Designing a minibinder for prefoldin subunit alpha

The target is prefoldin subunit alpha from Candidatus Micrarchaeota: MNDKMATPQEMHTQLSYELAVYKEQISLIKRETERIGLTTVDLTNALSTVENLKKEEEKKTLLVPVGGGTMVKGAVSDTRILVPVGAQYLVEMDRENAIAELNKRIEATKNAVEKLSEEFQKISEKMKETSGKLRDIKKSEKTSKRADENIQEDYI

The starting minibinder is: MKEYIIILRNRITGEAIAIAFKNEKEAKELFEKLKKRKDLKDFLIVLGKFVSKEPGKVEAQKIVSR

Backbone model:
Amino acid sequence: MNDKMATPQEMHTQLSYELAVYKEQISLIKRETERIGLTTVDLTNALSTVENLKKEEEKKTLLVPVGGGTMVKGAVSDTRILVPVGAQYLVEMDRENAIAELNKRIEATKNAVEKLSEEFQKISEKMKETSGKLRDIKKSEKTSKRADENIQEDYI
Amino acid sequence: MKEYIIILRNRITGEAIAIAFKNEKEAKELFEKLKKRKDLKDFLIVLGKFVSKEPGKVEAQKIVSR
Repeated sequence: MNDKMATPQEMHTQLSYELAVYKEQISLIKRETERIGLTTVDLTNALSTVENLKKEEEKKTLLVPVGGGTMVKGAVSDTRILVPVGAQYLVEMDRENAIAELNKRIEATKNAVEKLSEEFQKISEKMKETSGKLRDIKKSEKTSKRADENIQEDYI
Repeated sequence: MKEYIIILRNRITGEAIAIAFKNEKEAKELFEKLKKRKDLKDFLIVLGKFVSKEPGKVEAQKIVSR
């Protein structure tokens, strides 16, 4: 049976399902936004480090982690940067090219966060609409029950 | 045998694929086609040449990137 008009109970069930889907979508958006935010922080720290290599051209001592919280003192003798590009590959870039690539990665992550923020807003509006429809169904059910009681009063 | 590589890296996710070539001309032709694709705007595209170096890591000398 193909009804164009759902019963109040059927509408309540469908709207409740839609609301649950929107809540899941919000959770996924929040999780992805946080992941990209951590990546942006990591990229920003890398950019700062690479930018500072040129400003400290005299013997620059830095701490190199060797595991377990233990550090060794090291010096940078070459300002060429090995940039990870995926699939276990490293690509050698000079300082300026590495800075340009890191900035492109930062820009890409910022644009992705903006798109996620727009989607978050869109889903939040849909949740508000769905919640309002659920309230309207409850009001409609109360009104119908009241009308039935009034009709019986008229016949007495 | 294969001396040339193209790497496509998604700058947002960090996911990447690599394609190896024996012939530099074929690699350059693919790079030029990929460089023009607008749907790859957020990708790093690298054309490189393999450098035989340490086990466990593969190092490529960059020829050109976008």

All structures here are computed, and the effect of each change is inferred from those models rather than measured.

1. R11A and K57F replace basic residues in the binder's loops. Neither has a partner that can be assigned, because the starting design has no reliable placement on the target. Predicted affinity is essentially unchanged. The variant is just as unsettled, so the starting sequence remains the current lead.

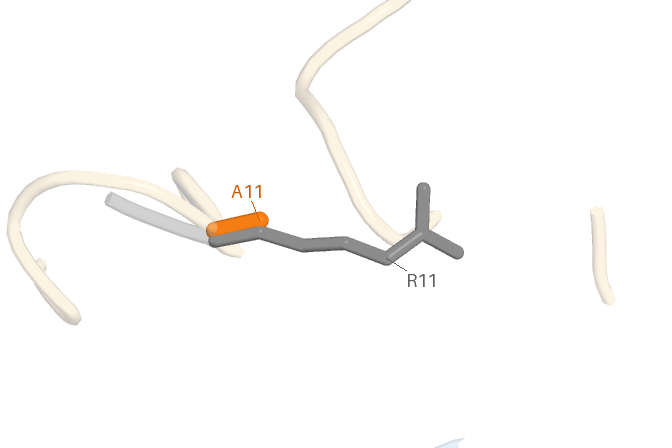
R11A, with the old binder superposed on the new pose and no target residue near enough to draw; close-ups show old side chains in gray, new ones in orange and target residues in blue. These views use one predicted model apiece and draw its polar contacts as dashes; the description keeps to bonds found in a majority of the models.

2. I7D and R9L put a carboxylate and a hydrophobic side chain on the binder's first strand, again at positions with no defined contacts. The prediction hardly moves. There is still no dependable binding mode in which to judge the chemistry, and neither replacement is kept.

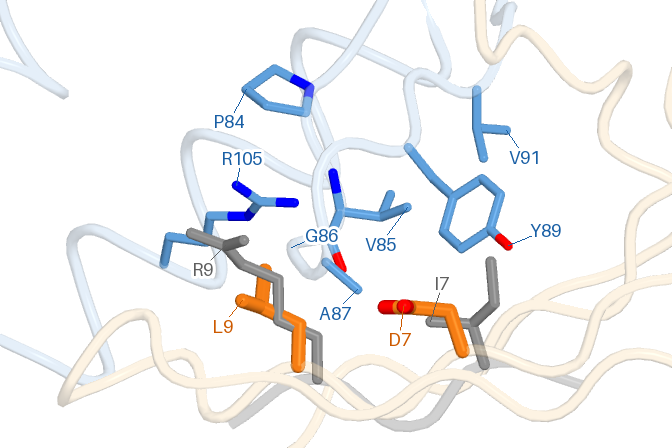
I7D and R9L, with target residues including Val85, Tyr89 and Arg105.

3. E59I exchanges an acid on the binder's fourth strand, so far without a known partner, for a branched hydrocarbon. Predicted affinity rises, and this variant becomes the current lead. The binder now adopts a defined position, with Ile59 against the target's Leu82. Isoleucine favors strand conformations and is easier to bury than glutamate, which probably helps this strand settle beside the target's own.

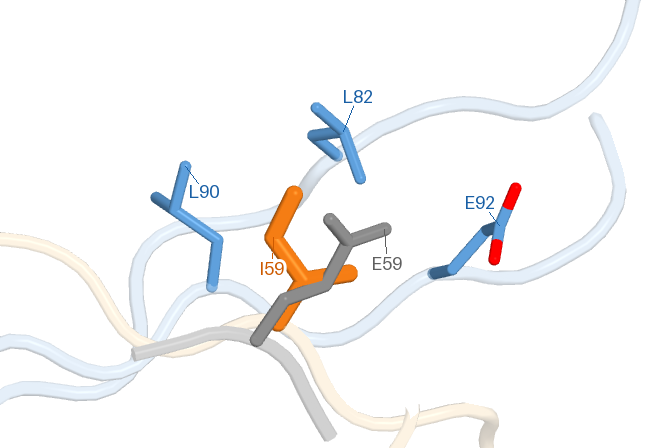
E59I, with the target's Leu82, Leu90 and Glu92.

4. R11K comes with A60T. The binder's Arg11 lies along the target helix bearing Glu101, Lys104 and Arg105, forming a salt bridge with Glu101 despite the nearby positive charge of Lys104. Its Ala60 makes main-chain hydrogen bonds to the target's Leu90 and Glu92. The modelled interface deteriorates sharply, and the pair is dropped. The complex no longer has a trustworthy arrangement. A polar hydroxyl beside the paired strands may be unwelcome, but its effect cannot be separated from that of shortening residue 11.

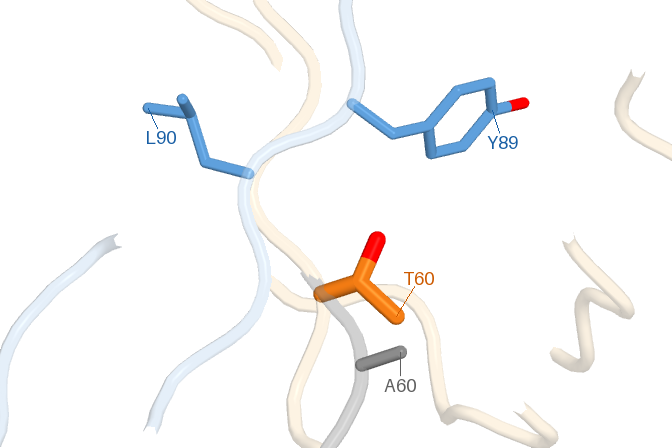
A60T, with the target's Tyr89 and Leu90.

5. I5V and A18P alter the binder's first and second strands, where both old residues touch the target's Tyr89. The variant comes out ahead in the prediction and takes over as the current lead. Val5 stays against the tyrosine, while Pro18 meets the target's Ala87. Proline lacks an amide hydrogen and usually suits strands poorly, so the gain is surprising, and these contacts do not explain it.

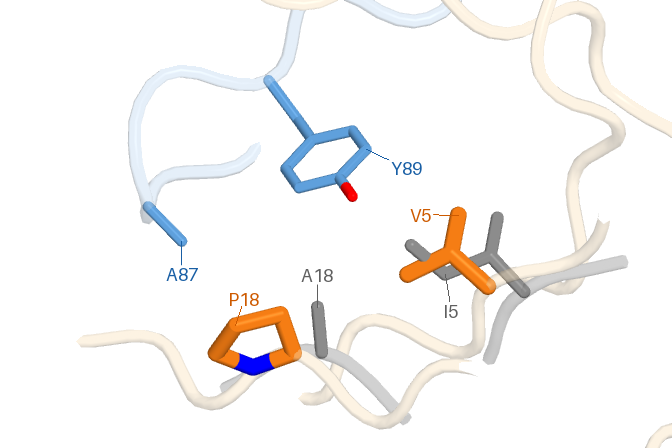
I5V and A18P, with the target's Ala87 and Tyr89.

6. I12T is paired with Q61M. The binder's loop residue Ile12 rests on the target's helical Ala108 and Ala112, while Gln61, on the fourth strand, only grazes the target's Arg80 and Glu92. The predicted effect is strongly negative, and the current lead stands. No new contacts can be assigned with confidence. Methionine may suit those charged neighbors less well than glutamine does, though the replacements are not tested apart.

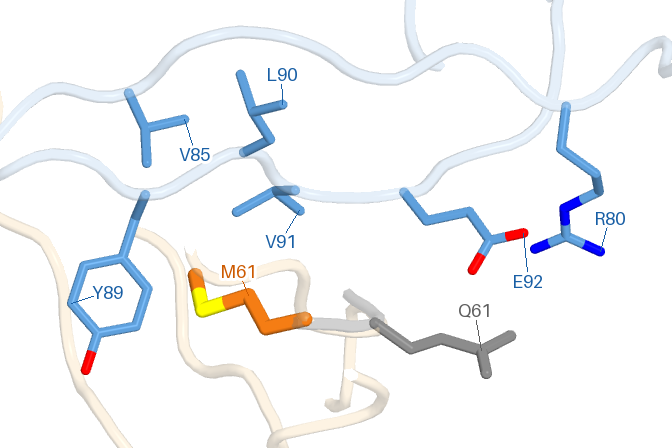
Q61M, with the variant overlaid on the earlier pose, near the target's Arg80, Leu90 and Glu92.

7. R11K now accompanies P18W. The binder's Arg11 still forms its salt bridge with the target's Glu101, and Pro18 sits against Ala87 in a target loop. This variant is expected to be a much weaker binder and is set aside. It loses its defined position on the target. The large indole may not fit next to that loop, although the lysine could also contribute.

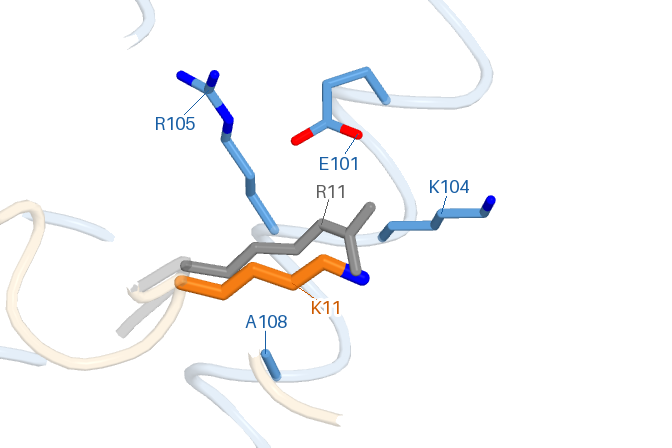
R11K, with the variant overlaid on the earlier pose, beside the target's Glu101, Lys104, Arg105 and Ala108.

8. L44M and K62M introduce methionines on the binder's third and fourth strands. Leu44 touches the target's Val85 and Glu101; Lys62 lies over the target's Val91 and Met93, with a main-chain hydrogen bond to Glu92. The modelled interface improves, and both replacements enter the current lead. Met44 keeps the same partners, and Met62 keeps its own while also reaching the target's Asn97. A flexible, uncharged chain plausibly suits the valine and methionine beneath it better than lysine does, but the credit belongs to the pair. Elsewhere, the binder's Pro18 and Phe50 meet the target's Tyr89 as Val5 leaves it, and Ile59 takes over from Lys57 against the target's Leu90. The binder's Val58 loses a main-chain bond to the target's Gln88.

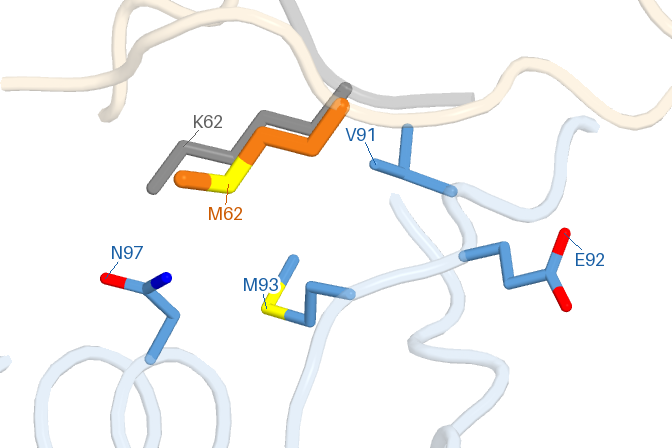
K62M, with the target's Val91, Glu92, Met93 and Asn97.

9. A60R and R66L both fall on the binder's fourth strand. Ala60 pairs through its backbone with the target's Leu90 and Glu92, whereas the terminal Arg66 just brushes the target's Lys104. Predicted affinity falls steeply, so neither is retained. The model cannot place the variant reliably. Since Arg66 contributes so little contact, a long, charged side chain in the middle of the strand pairing is the likelier cause.

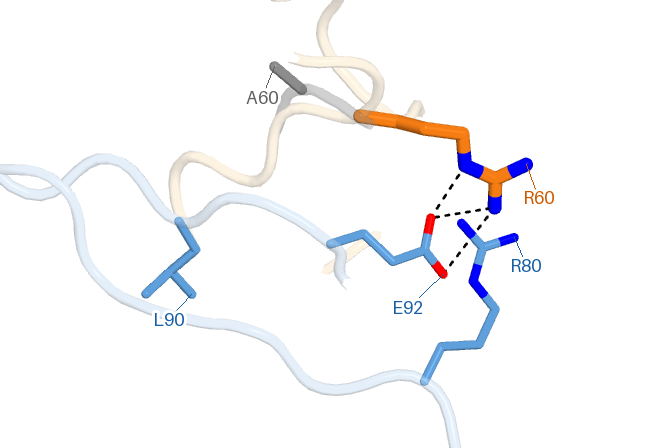
A60R, with the target's Arg80, Leu90 and Glu92.

10. A16E and M62Y enlarge two contact residues. Ala16, on the binder's second strand, sits against the target's Gly86, and Met62 covers the target's Val91, Met93 and Asn97. The variant comes out far behind in the prediction and is discarded. No convincing docked arrangement survives. Either change could be responsible: glutamate brings charge and bulk close to the target's backbone, and a rigid tyrosine ring may not follow the surface as methionine does.

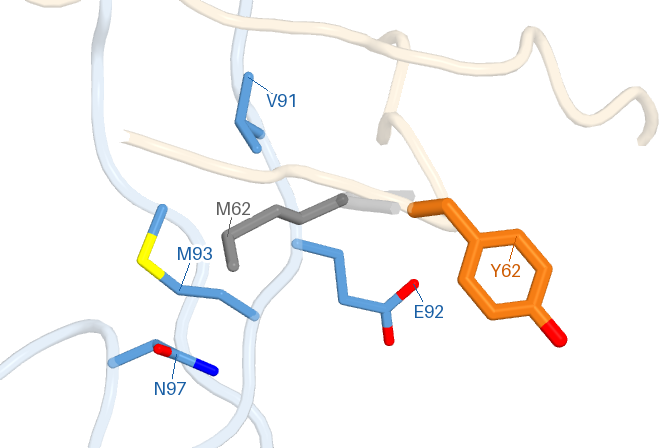
M62Y, with the variant overlaid on the earlier pose, among the target's Val91, Glu92, Met93 and Asn97.

11. I59M and A60K change neighbors on the binder's fourth strand, where Ile59 leans on the target's Leu90 and Ala60 hydrogen-bonds to the backbone of Leu90 and Glu92. The modelled interface deteriorates markedly, leaving the current lead in place. Here the strand slips by one residue. Met59 takes over Ala60's hydrogen bonds and touches the target's Val91, while Lys60 scarcely reaches Glu92. The binder's Lys57 assumes Val58's contacts with the target's Tyr89 and Leu90, and Met62 loses its bond to Glu92. The slip may be a way of keeping lysine out of the site that alanine occupied.

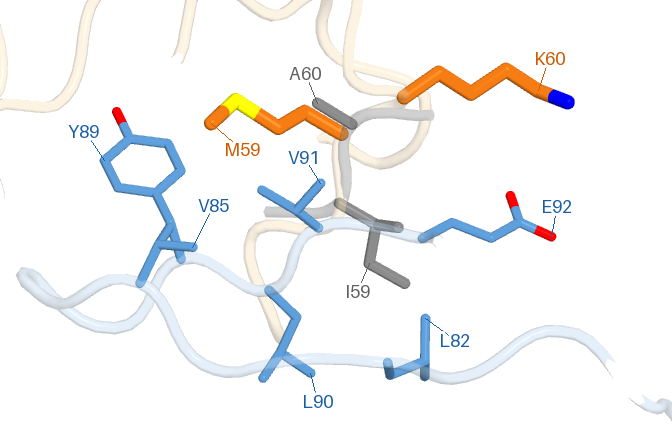
I59M and A60K, with target residues including Tyr89, Leu90, Val91 and Glu92.

12. M44F and Q61W add aromatic rings to the binder's third and fourth strands. Met44 contacts the target's Val85 and Glu101, and Gln61 has only glancing contact with the target's Arg80 and Glu92. A large drop in predicted affinity follows, and the pair is rejected. The binder's position becomes uncertain. Phenylalanine may crowd a site that accepts leucine and methionine, but this is also another loss involving a hydrophobic replacement for Gln61.

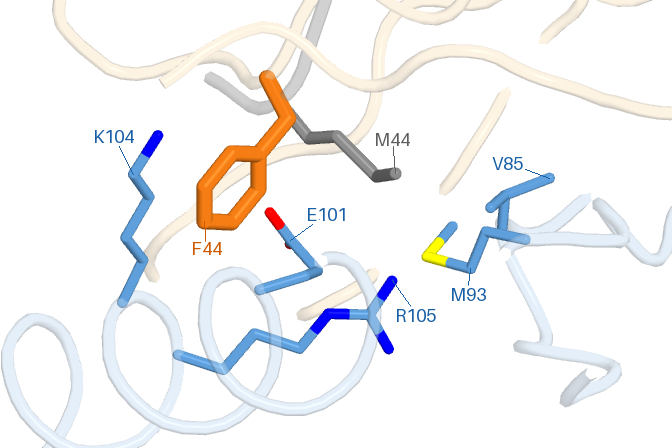
M44F, with the variant overlaid on the earlier pose, near the target's Val85, Met93, Glu101 and Arg105.

13. R11K returns, this time with A60V. The binder's Arg11 pairs with the target's Glu101, and Ala60 bonds to the main chain of the target's Leu90 and Glu92. The predicted effect is neutral, and the current lead is unchanged. Val60 preserves those hydrogen bonds and adds contact with the target's Tyr89. Lys11 finds no steady partner, and the binder's Ile12 leaves the target's Ala108 and Ala112. The binder's Arg9 moves from the target's Arg105 to a hydrogen bond with the Val85 backbone, while Lys57 and Val58 regain their earlier contacts. Unless these changes offset one another, the salt bridge is dispensable, which points toward A60T and P18W in the earlier losses with R11K. Valine and threonine have similar shapes, so position 60 may object to polarity more than branching.

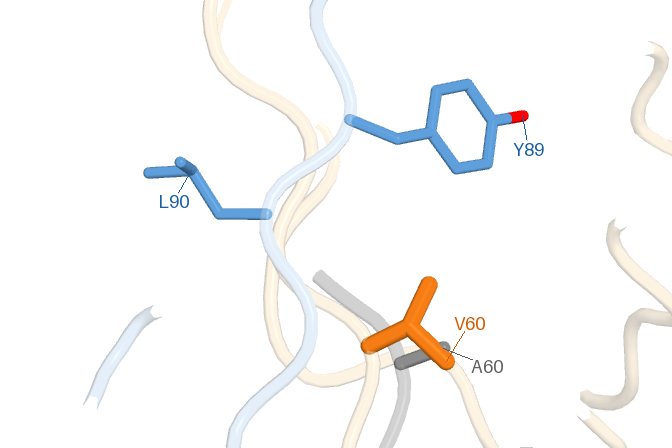
A60V, with the target's Tyr89 and Leu90.

14. I12D puts a carboxylate in the binder loop where isoleucine covers the target's Ala108 and Ala112. Predicted affinity holds about level, and the replacement is not adopted. Asp12 makes no lasting contact. The binder's Arg9 and Arg11 stop lying against the target's Arg105, and Arg9 hydrogen-bonds to the backbone of the target's Val85. The alanine patch thus seems to contribute little, making Q61M the stronger suspect in variant 6.

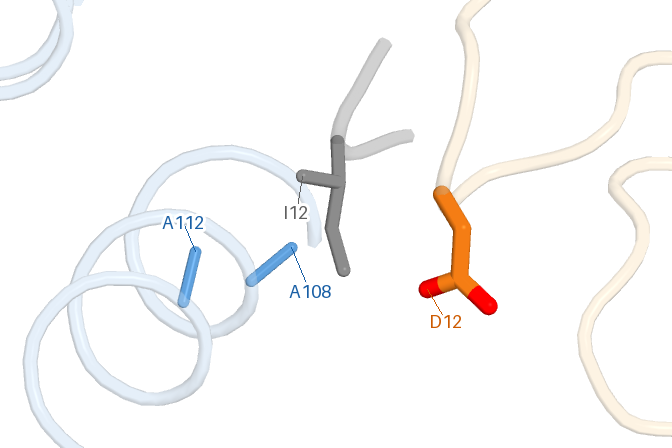
I12D, with the target's Ala108 and Ala112.

15. R9H and P18V change the binder's first and second strands. Arg9 touches the target's Val85 and Arg105, bringing like charges together, and Pro18 lies against the target's Tyr89. The variant is expected to be a stronger binder and becomes the current lead. His9 keeps both contacts and hydrogen-bonds to Arg105 and to the Val85 backbone, while Val18 stays on Tyr89. The binder's Arg11 also reaches the target's Ala108, and Met44 loses touch with Val85. Largely neutral histidine probably relieves the repulsion, and valine is a more natural strand residue than proline; either or both could account for the gain.

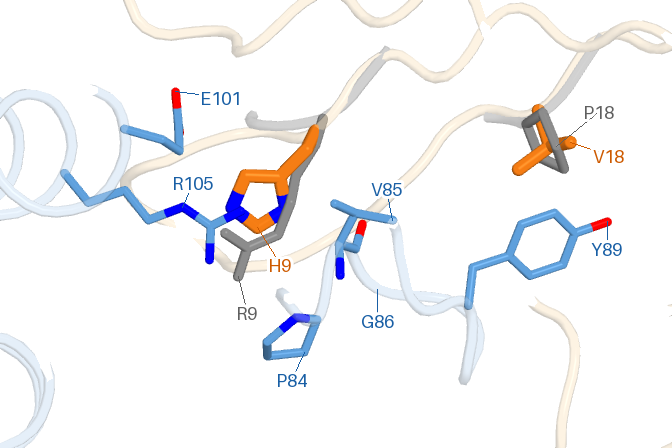
R9H and P18V, with target residues including Val85, Tyr89 and Arg105.

16. V58I adds a carbon to a binder loop residue that touches the target's Tyr89 and hydrogen-bonds to the Leu90 backbone. The variant draws level in the prediction and is not carried forward. Ile58 makes the same contacts, but the binder's Ile7 loses the tyrosine. The extra bulk may merely redistribute the packing around a ring that is already well covered.

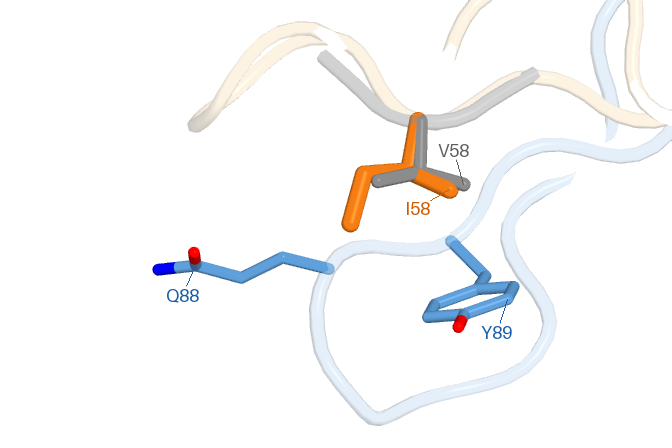
V58I, with the target's Gln88 and Tyr89.

17. V46T swaps a methyl for a hydroxyl on the binder's third strand, where valine meets the target's Val91. The modelled interface is about as good as before, so the current lead keeps its valine. Thr46 maintains the contact, and the binder's Met44 regains the target's Val85. Size and shape appear to matter more here than strict hydrophobicity.

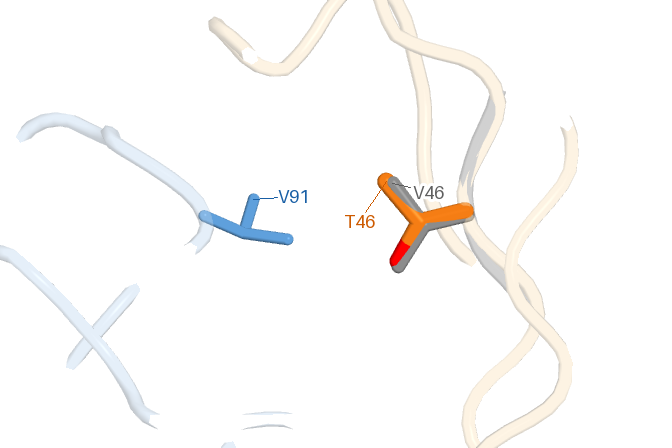
V46T, with the target's Val91.

18. T13W and V46W introduce tryptophans at the binder's loop residue Thr13, which only skims the target's Arg35, and at Val46, which rests on the target's Val91. Predicted affinity falls a long way, and neither is kept. Trp13 reaches the target's Ile36 and Trp46 still touches Val91, but the binder's Ile12 loses a backbone hydrogen bond to Arg35. The rings may distort the loop or crowd the paired strands, though the contacts do not show which matters more.

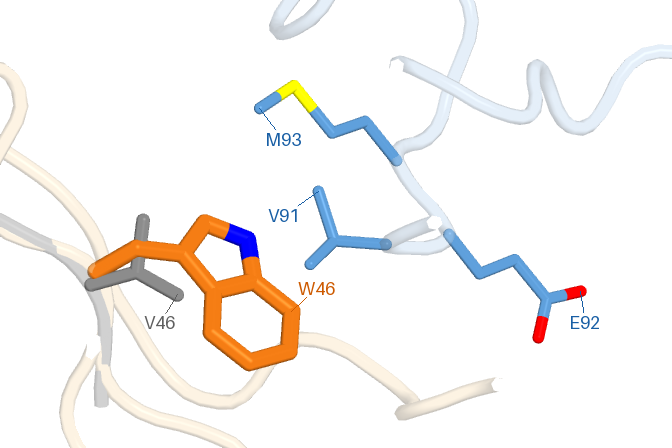
V46W, with the target's Val91, Glu92 and Met93.

The best design overall is variant 15, which differs from the start by I5V, R9H, A18V, L44M, E59I and K62M. It has a confidently modelled interface and is predicted to bind far better than the starting design: MKEYVIILHNRITGEAIVIAFKNEKEAKELFEKLKKRKDLKDFMIVLGKFVSKEPGKVIAQMIVSR

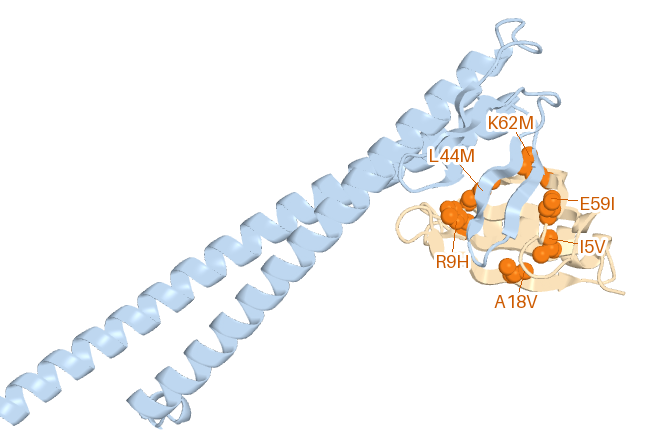
The final complex, with the target in pale blue, the binder in pale orange and side chains that differ from the start as orange spheres.

The predictions favor a binder that pairs a strand with the target's Leu90 and Glu92, using the backbone of binder residues 58, 60 and 62. Isoleucine at binder position 59, against Leu90, has the clearest support, since it alone produces a defined complex. Position 60 appears to need a small nonpolar residue, alanine or valine, and methionine at 62 suits the target's Val91, Met93 and Asn97.

Around this pairing, the models favor modestly sized side chains. The binder's Ile7, Val18 and Val58, together with Phe50, surround the target's Tyr89. Alanine at binder position 16 fits against Gly86, methionine at 44 against Glu101, and valine or threonine at 46 against Val91. Near the target's Arg105, the preferred design has histidine at position 9, offering hydrogen bonds without a like charge. The helix contacts of the binder's Arg11 and Ile12 seem more negotiable.

The predictions argue against polar or charged side chains at binder position 60, hydrophobic replacements for Gln61, a charge at 16, and new aromatic bulk at 13, 18, 44, 46 or 62. Each of these warnings comes from paired replacements, so the blame on any single residue remains an inference.